Interviewer: A tryptophan on a strand, with arginines nearby, marks this site on the head-tail adaptor protein from Planctomycetaceae.

The target's sequence is: MARVRAGKLDRRITIEKPIKEADASGQKITSWQQHCRTWAAIMPLTGSEQLKDNRQVSEDVRWIITVRYNTLNSQVAADMRIQHAGRTLSIQSAIDVDDRHEQIEITALERK

The starting design, a 75-residue minibinder, is: SEEEALEREKRDAKGAVDDFLRALAREREPSEEKRRRLRELIRKLRRLREQVEYNPQSFQAQYQALMDEYDRINQ

The predicted pose of the binder on its target:
């Protein structure tokens, strides 16, 4: 994957981590806590998939989100989620691009 | 090593400030009031960038506060 130019990190996102708690009533509840806010490049993939295939992939919208490598962003994991422009995106993977500690590429799905 | 980790932390902090500064430079046609407030924010970011060499441990709190300030400028 080619490295995203730094000038393209111009969208604000909030990355959230899950907090799992249970009470004596036996209900397990996931709540969400802000992990960090950061600048990102955001690319949706839905259009190109729809154009290439007769089979509809309409239930999920896939997003590629690129952020700068730093202490907080390097802690991003697949159980976290992204809030952007009123959308909630479920993180599927986070990869240190080329192991260079420069950029992290996040693949996420839009919840329906 | 501890020295390498500290230098990486400083590099990452400066890079985060540079991201913020580049995003602010792309602000299109701000009102006079917003432009003035953005210039103040830019000065704070540049000072924060310089302070990283001397006090890297306070960086994240200050950086997130400046992001909060930007949110208030944008409503």
């Amino acid at each position: 994957m080619a490295r995203v130019r730094a000038g393209k990190l111009d969208r604000r996102i909030t990355i959230e981590k899950p907090i799992k708690e249970a009470d004596a009533s036996g209900q397990k509840i996931t709540s969400w806590q802000q992990h960090c806010r950061t600048w990102a490049a955001i690319m949706p993939l839905t259009g190109s998939e729809q154009l290439k295939d007769n089979r509809q992939v309409s239930e999920d919208v896939r997003w590629i989100i690129t952020v700068r490598y730093n202490t907080l962003n390097s802690q991003v994991a697949a159980d976290m989620r992204i809030q952007h422009a009123g959308r909630t995106l479920s993180i599927q993977s986070a990869i240190d691009v080329d192991d260079r500690h420069e950029q992290i590429e996040i693949t996420a799905l839009e919840r329906k | 090593s501890e020295e390498e980790a500290l230098e990486r932390e400083k590099r990452d902090a400066k890079g985060a400030v540079d991201d913020f500064l580049r995003a602010l430079a792309r602000e299109r046609e701000p009102s006079e009031e917003k432009r003035r407030r953005l210039r103040e924010l830019i000065r704070k970011l540049r000072r924060l960038r310089e302070q990283v060499e001397y006090n890297p441990q306070s960086f994240q709190a200050q950086y997130q506060a400046l992001m909060d300030e930007y949110d208030r400028i944008n409503q």

What kind of evidence is there?

Designer: Every structure and outcome here is a computed prediction, and none has been checked by experiment.

Interviewer: Does changing arginine 11 to aspartate, in the binder's first helix, reduce affinity?

Designer: No, predicted affinity stays about the same. Neither version has a reliable placement on the target, so contacts can't say why reversing the charge matters so little.

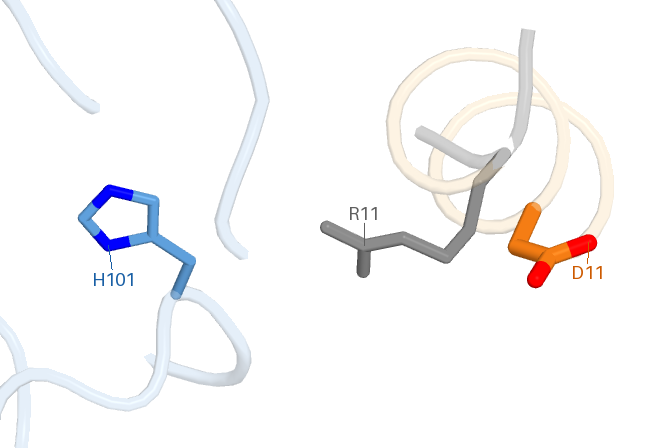
Binder arginine 11 to aspartate near target His101, with the old side chain gray, the new one orange and the target's residues blue. Only one of the repeated predictions is pictured each time, with dashes for its possible hydrogen bonds; the discussion ignores those that don't recur across predictions.

Interviewer: With aspartate 71 to tyrosine, in the third helix, does the binder become less sticky?

Designer: Yes, it is predicted to be less sticky. A small acid gives way to a bulky ring, but without a dependable pose the cause is unclear.

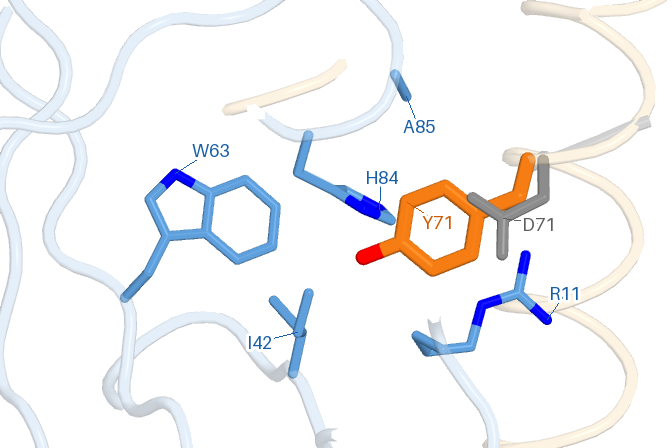
Aspartate 71 to tyrosine, with the old binder laid onto the new pose near target Arg11, Ile42, Trp63 and His84.

Interviewer: Would the arginine 26 to glutamine mutant bind better or worse than the starting design?

Designer: Worse, the prediction says. The first helix loses a positive charge, and the binder's placement remains too uncertain to interpret.

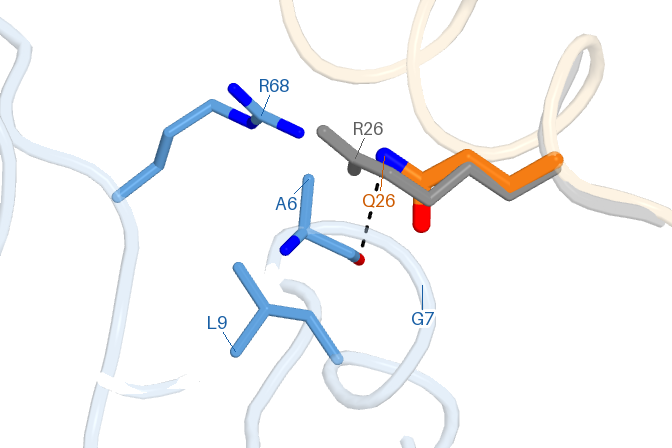
Arginine 26 to glutamine, with the old binder laid onto the new pose near target Ala6, Gly7, Leu9 and Arg68.

Interviewer: Can the arginine 11 to threonine mutant out-bind the starting design?

Designer: No, it is predicted to fall short. There are no trustworthy contacts to explain why threonine costs something where aspartate doesn't.

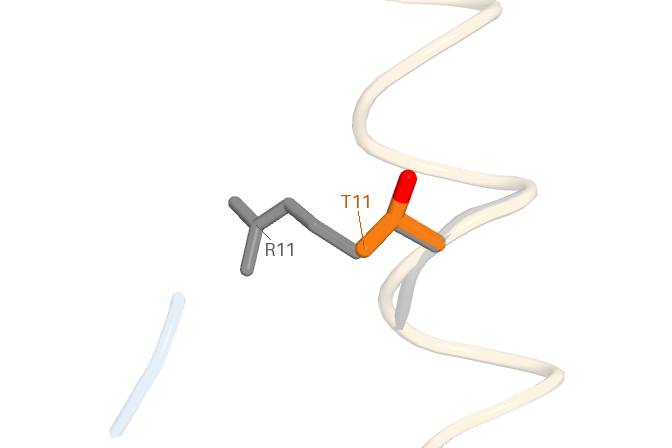
Arginine 11 to threonine, with the old binder laid onto the new pose and no target residue close enough to draw.

Interviewer: What does methionine 67 to isoleucine, in the binder's third helix, do to affinity?

Designer: It reduces predicted affinity, so the starting design remains the current lead. Isoleucine branches near the backbone and may suit a helix less well, though the pose is still unsettled.

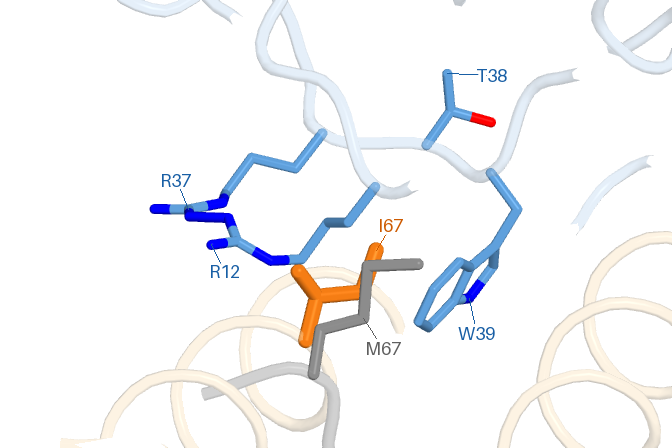
Methionine 67 to isoleucine, beside target Arg12, Arg37, Thr38 and Trp39.

Interviewer: Does methionine 67 to phenylalanine reduce the binder's affinity?

Designer: No, it raises predicted affinity, and this mutant becomes the current lead. A credible pose now appears, with binder Phe67 resting against target Arg12, Arg37, Thr38 and Trp39. A flat, rigid ring probably fits the tryptophan and arginine surfaces better than methionine or isoleucine does.

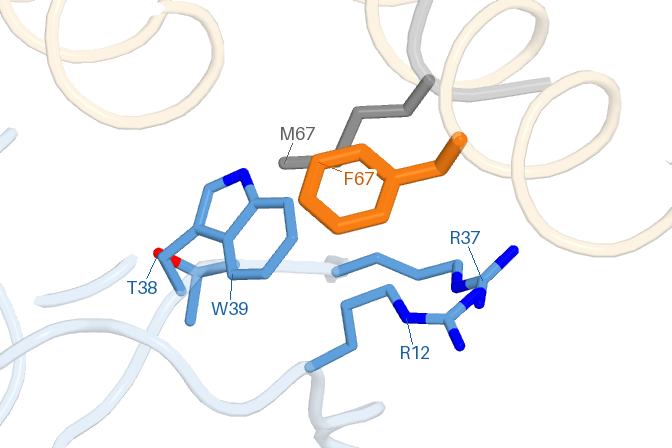
Methionine 67 to phenylalanine, beside target Arg12, Arg37, Thr38 and Trp39.

Interviewer: With aspartate 19 to threonine, in the first helix, is the binder less sticky?

Designer: Yes, less sticky in the prediction. Binder Asp19 lies against target Arg68 and forms a salt bridge with it. Neutral threonine can't supply that charge pairing, which may be why the pose becomes uncertain.

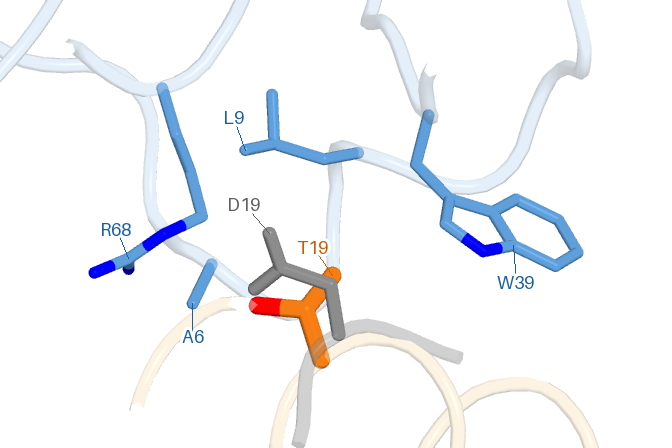
Aspartate 19 to threonine, near target Ala6, Leu9, Trp39 and Arg68.

Interviewer: Would the alanine 23 to valine mutant bind better or worse than the current lead?

Designer: Far better, by prediction, and the substitution is kept. On the binder's first helix, alanine touches target Trp39, while valine reaches target Asp10 as well, plausibly filling spare room. Binder Arg8 also meets target His101, binder Asp19 meets target Leu9, and binder Arg22 hydrogen-bonds to the backbone of target Ala6, although binder Asp12 leaves target Asn70.

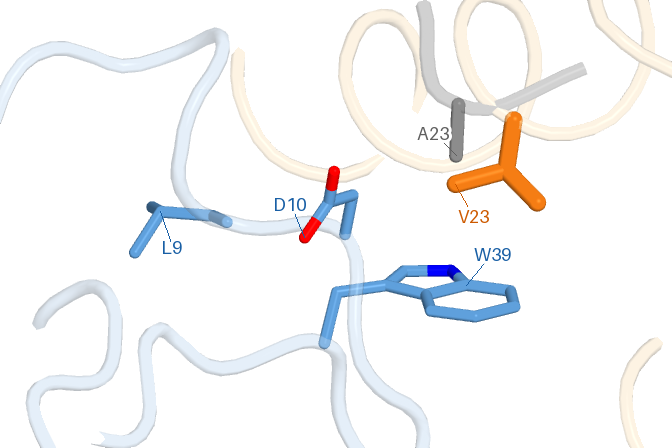
Alanine 23 to valine, near target Leu9, Asp10 and Trp39.

Interviewer: Can the glutamine 64 to tryptophan mutant out-bind the current lead?

Designer: No, it is predicted to fall far short. Gln64, on the binder's third helix, sits against target Cys36 and Leu72 and hydrogen-bonds to the backbone of target Arg37. Tryptophan trades all that for target Gln34. Its bulk seems to shift the binder, whose Asp12 gains target Asn70 and Thr71 while its Asp19 loses target Leu9 and Trp39.

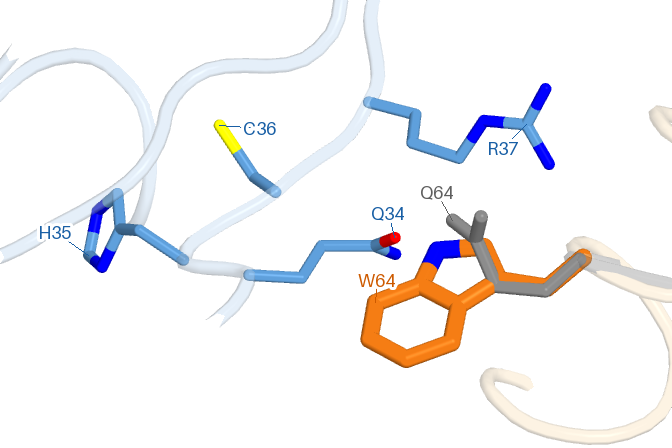
Glutamine 64 to tryptophan, with the old binder laid onto the new pose near target Gln34, His35, Cys36 and Arg37.

Interviewer: What does aspartate 71 to asparagine do to the binder's affinity?

Designer: It sharply reduces predicted affinity. In the current lead, Asp71 forms salt bridges with target Arg12 and Arg37, whereas the mutant has no reliable pose. Asparagine is nearly the same size but neutral, which points to charge as the important feature.

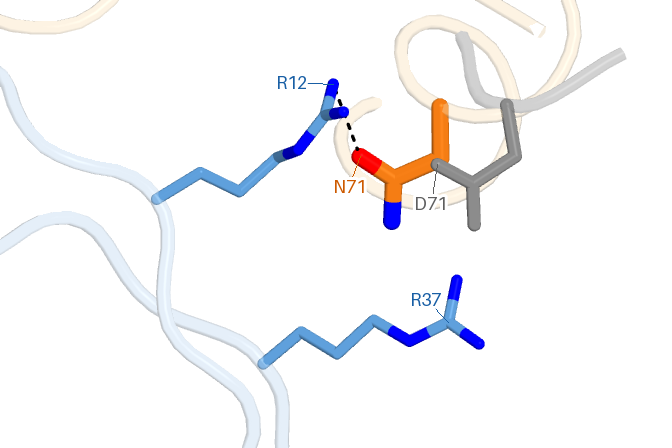
Aspartate 71 to asparagine, beside target Arg12 and Arg37.

Interviewer: Does tyrosine 63 to phenylalanine, also in the third helix, reduce the binder's affinity?

Designer: Yes, the computed drop is large, and the placement becomes doubtful. Binder Tyr63 only grazes target Trp39, so the contacts don't explain why its hydroxyl matters so much.

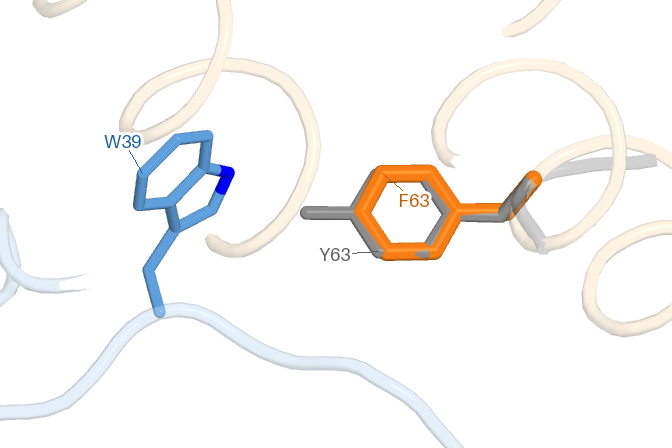
Tyrosine 63 to phenylalanine, with the mutant laid onto the earlier design's pose near target Trp39.

Interviewer: With arginine 11 to phenylalanine, does the binder become less sticky?

Designer: No, it is predicted to be about equally sticky, and the current lead stands. The arginine hydrogen-bonds to the backbone of target His101, while phenylalanine finds no lasting partner. Binder Arg8 picks up a bond to that backbone, perhaps compensating.

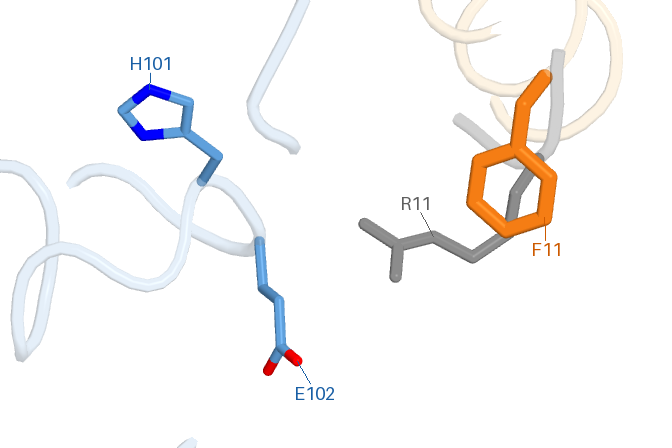
Arginine 11 to phenylalanine, near target His101 and Glu102.

Interviewer: Would the glycine 15 to leucine mutant bind better or worse than the current lead?

Designer: Better, as modelled, so leucine is carried forward. Glycine, on the binder's first helix, hardly reaches target Arg68, whereas leucine lies against it. That packing, and perhaps a steadier helix, apparently outweighs the contacts lost with target His101 and Leu9.

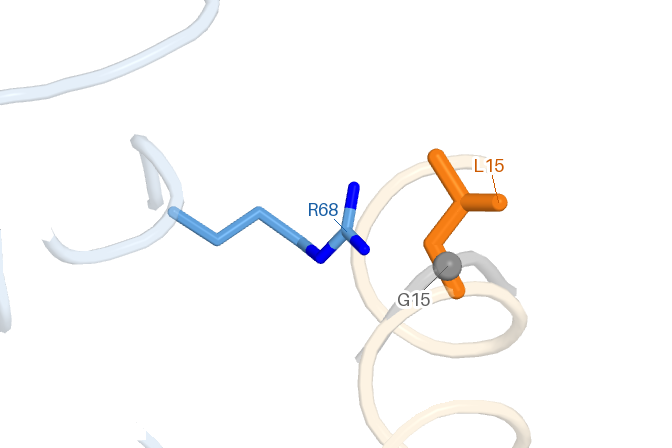
Glycine 15 to leucine, beside target Arg68.

Interviewer: Next door, can the alanine 16 to methionine mutant out-bind the current lead?

Designer: No, its predicted binding is weaker. Alanine just brushes target Trp39 and Arg68. Methionine reaches target Asn70, but binder Asp19 comes off target Trp39, suggesting that the longer side chain disturbs the neighbouring fit.

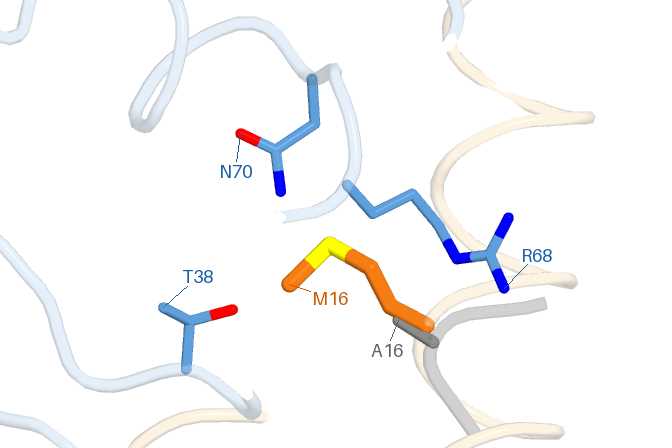
Alanine 16 to methionine, near target Thr38, Arg68 and Asn70.

Interviewer: What does aspartate 68 to isoleucine, in the binder's third helix, do to affinity?

Designer: It greatly reduces predicted affinity. A salt bridge with target Arg37 gives way to a glancing touch, and binder Asp19 loses its contact with target Trp39. A hydrophobic side chain seems a poor replacement for the acid here.

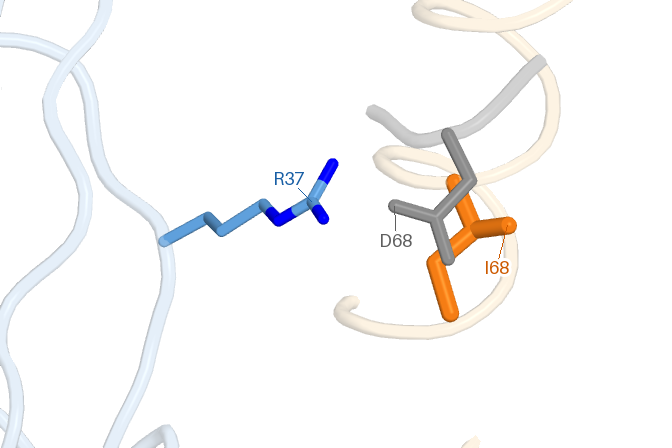
Aspartate 68 to isoleucine, beside target Arg37.

Interviewer: Does aspartate 12 to asparagine, in the first helix, reduce the binder's affinity?

Designer: No, predicted affinity is about level, and the substitution isn't kept. Aspartate skims target Arg68, Tyr69 and Asn70, while asparagine hydrogen-bonds to the backbones of target Tyr69 and His101. Losses elsewhere may offset the gains, including the bond from binder Arg26 to the backbone of target Gly7.

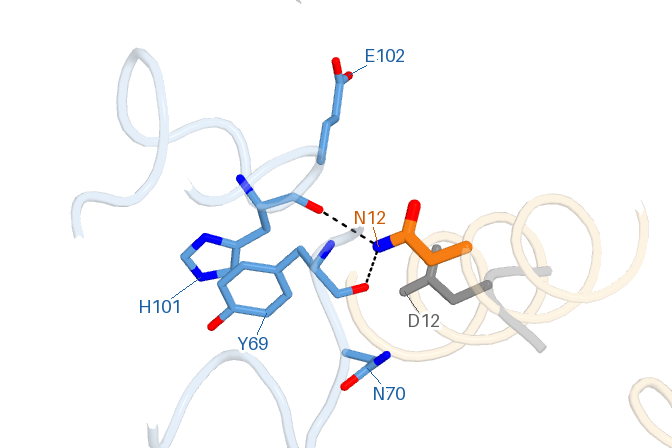
Aspartate 12 to asparagine, near target Tyr69, Asn70, His101 and Glu102.

Interviewer: With arginine 22 to aspartate, in the same helix, is the binder less sticky?

Designer: Yes, far less sticky by prediction. Binder Arg22 sits near the like charge of target Arg68, so an acid might look attractive. But the arginine also rests on target Ala6 and bonds to its backbone. Aspartate, probably too short, holds no steady contact, and binder Arg26 loses its bond to target Gly7.

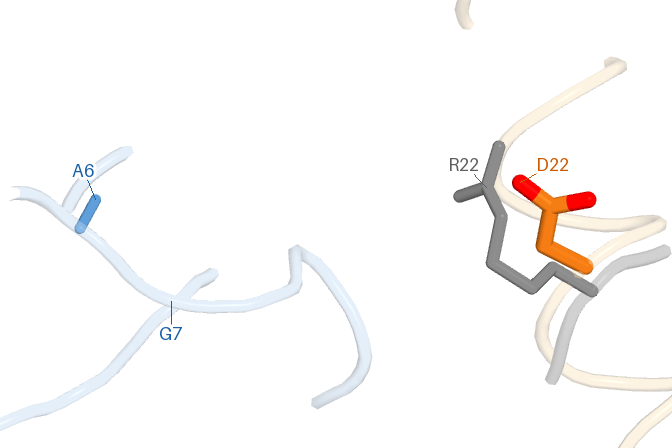
Arginine 22 to aspartate, near target Ala6 and Gly7.

Interviewer: Would the alanine 16 to tyrosine mutant bind better or worse than the current lead?

Designer: Far worse, the prediction says. Where alanine makes only light contact, tyrosine presses against target Arg68 and Asn70 and hydrogen-bonds to the target's Arg68 backbone, Asn70 and Asn73. Binder Tyr63 also gains a bond to target Trp39. Yet binder Asp19 comes off that tryptophan, as it does with methionine, so the added contacts may come at the price of crowding.

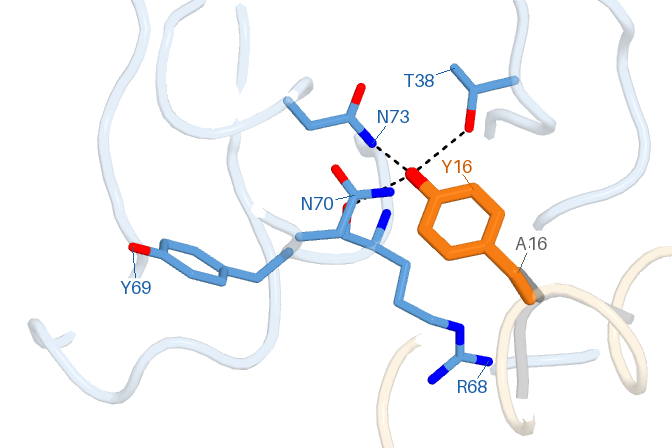
Alanine 16 to tyrosine, near target Thr38, Arg68, Tyr69, Asn70 and Asn73.

Interviewer: Which design comes out best overall?

Designer: The one combining methionine 67 to phenylalanine, alanine 23 to valine and glycine 15 to leucine. It is predicted to bind far better than the start, with a confidently modelled interface.

Its sequence is: SEEEALEREKRDAKLAVDDFLRVLAREREPSEEKRRRLRELIRKLRRLREQVEYNPQSFQAQYQALFDEYDRINQ

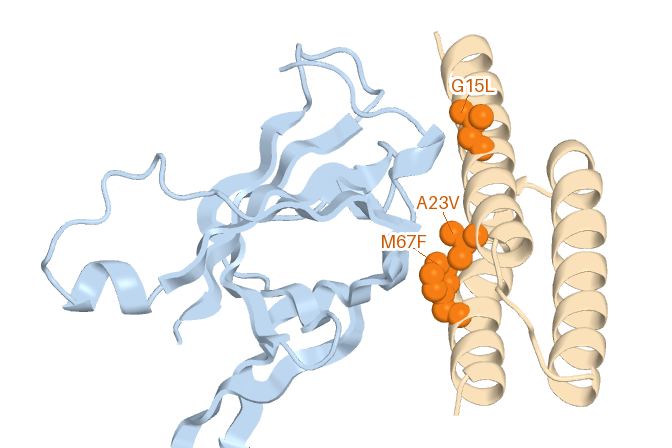
The whole final complex, with the target pale blue, the binder pale orange and the side chains that differ from the start as orange spheres.

Interviewer: So what does this target want from a binder?

Designer: The predictions favor hydrophobic cover for target Trp39, supplied by binder Phe20 and Val23 on the first helix and Phe67 and Tyr70 on the third. They also favor acids facing the target's arginines: binder Asp19 for target Arg68, binder Asp68 for target Arg37, and binder Asp71 for target Arg12 and Arg37. Binder Leu15 adds packing against target Arg68.

Around that core, they favor long polar side chains that reach the target's backbone, as binder Arg22, Arg26 and Gln64 do, along with tyrosine at binder position 63 and a small residue at 16. They disfavor neutralizing those acids, reversing the charge at binder position 22, putting isoleucine at 67, or adding bulk at 16 or 64, even when that bulk brings new contacts.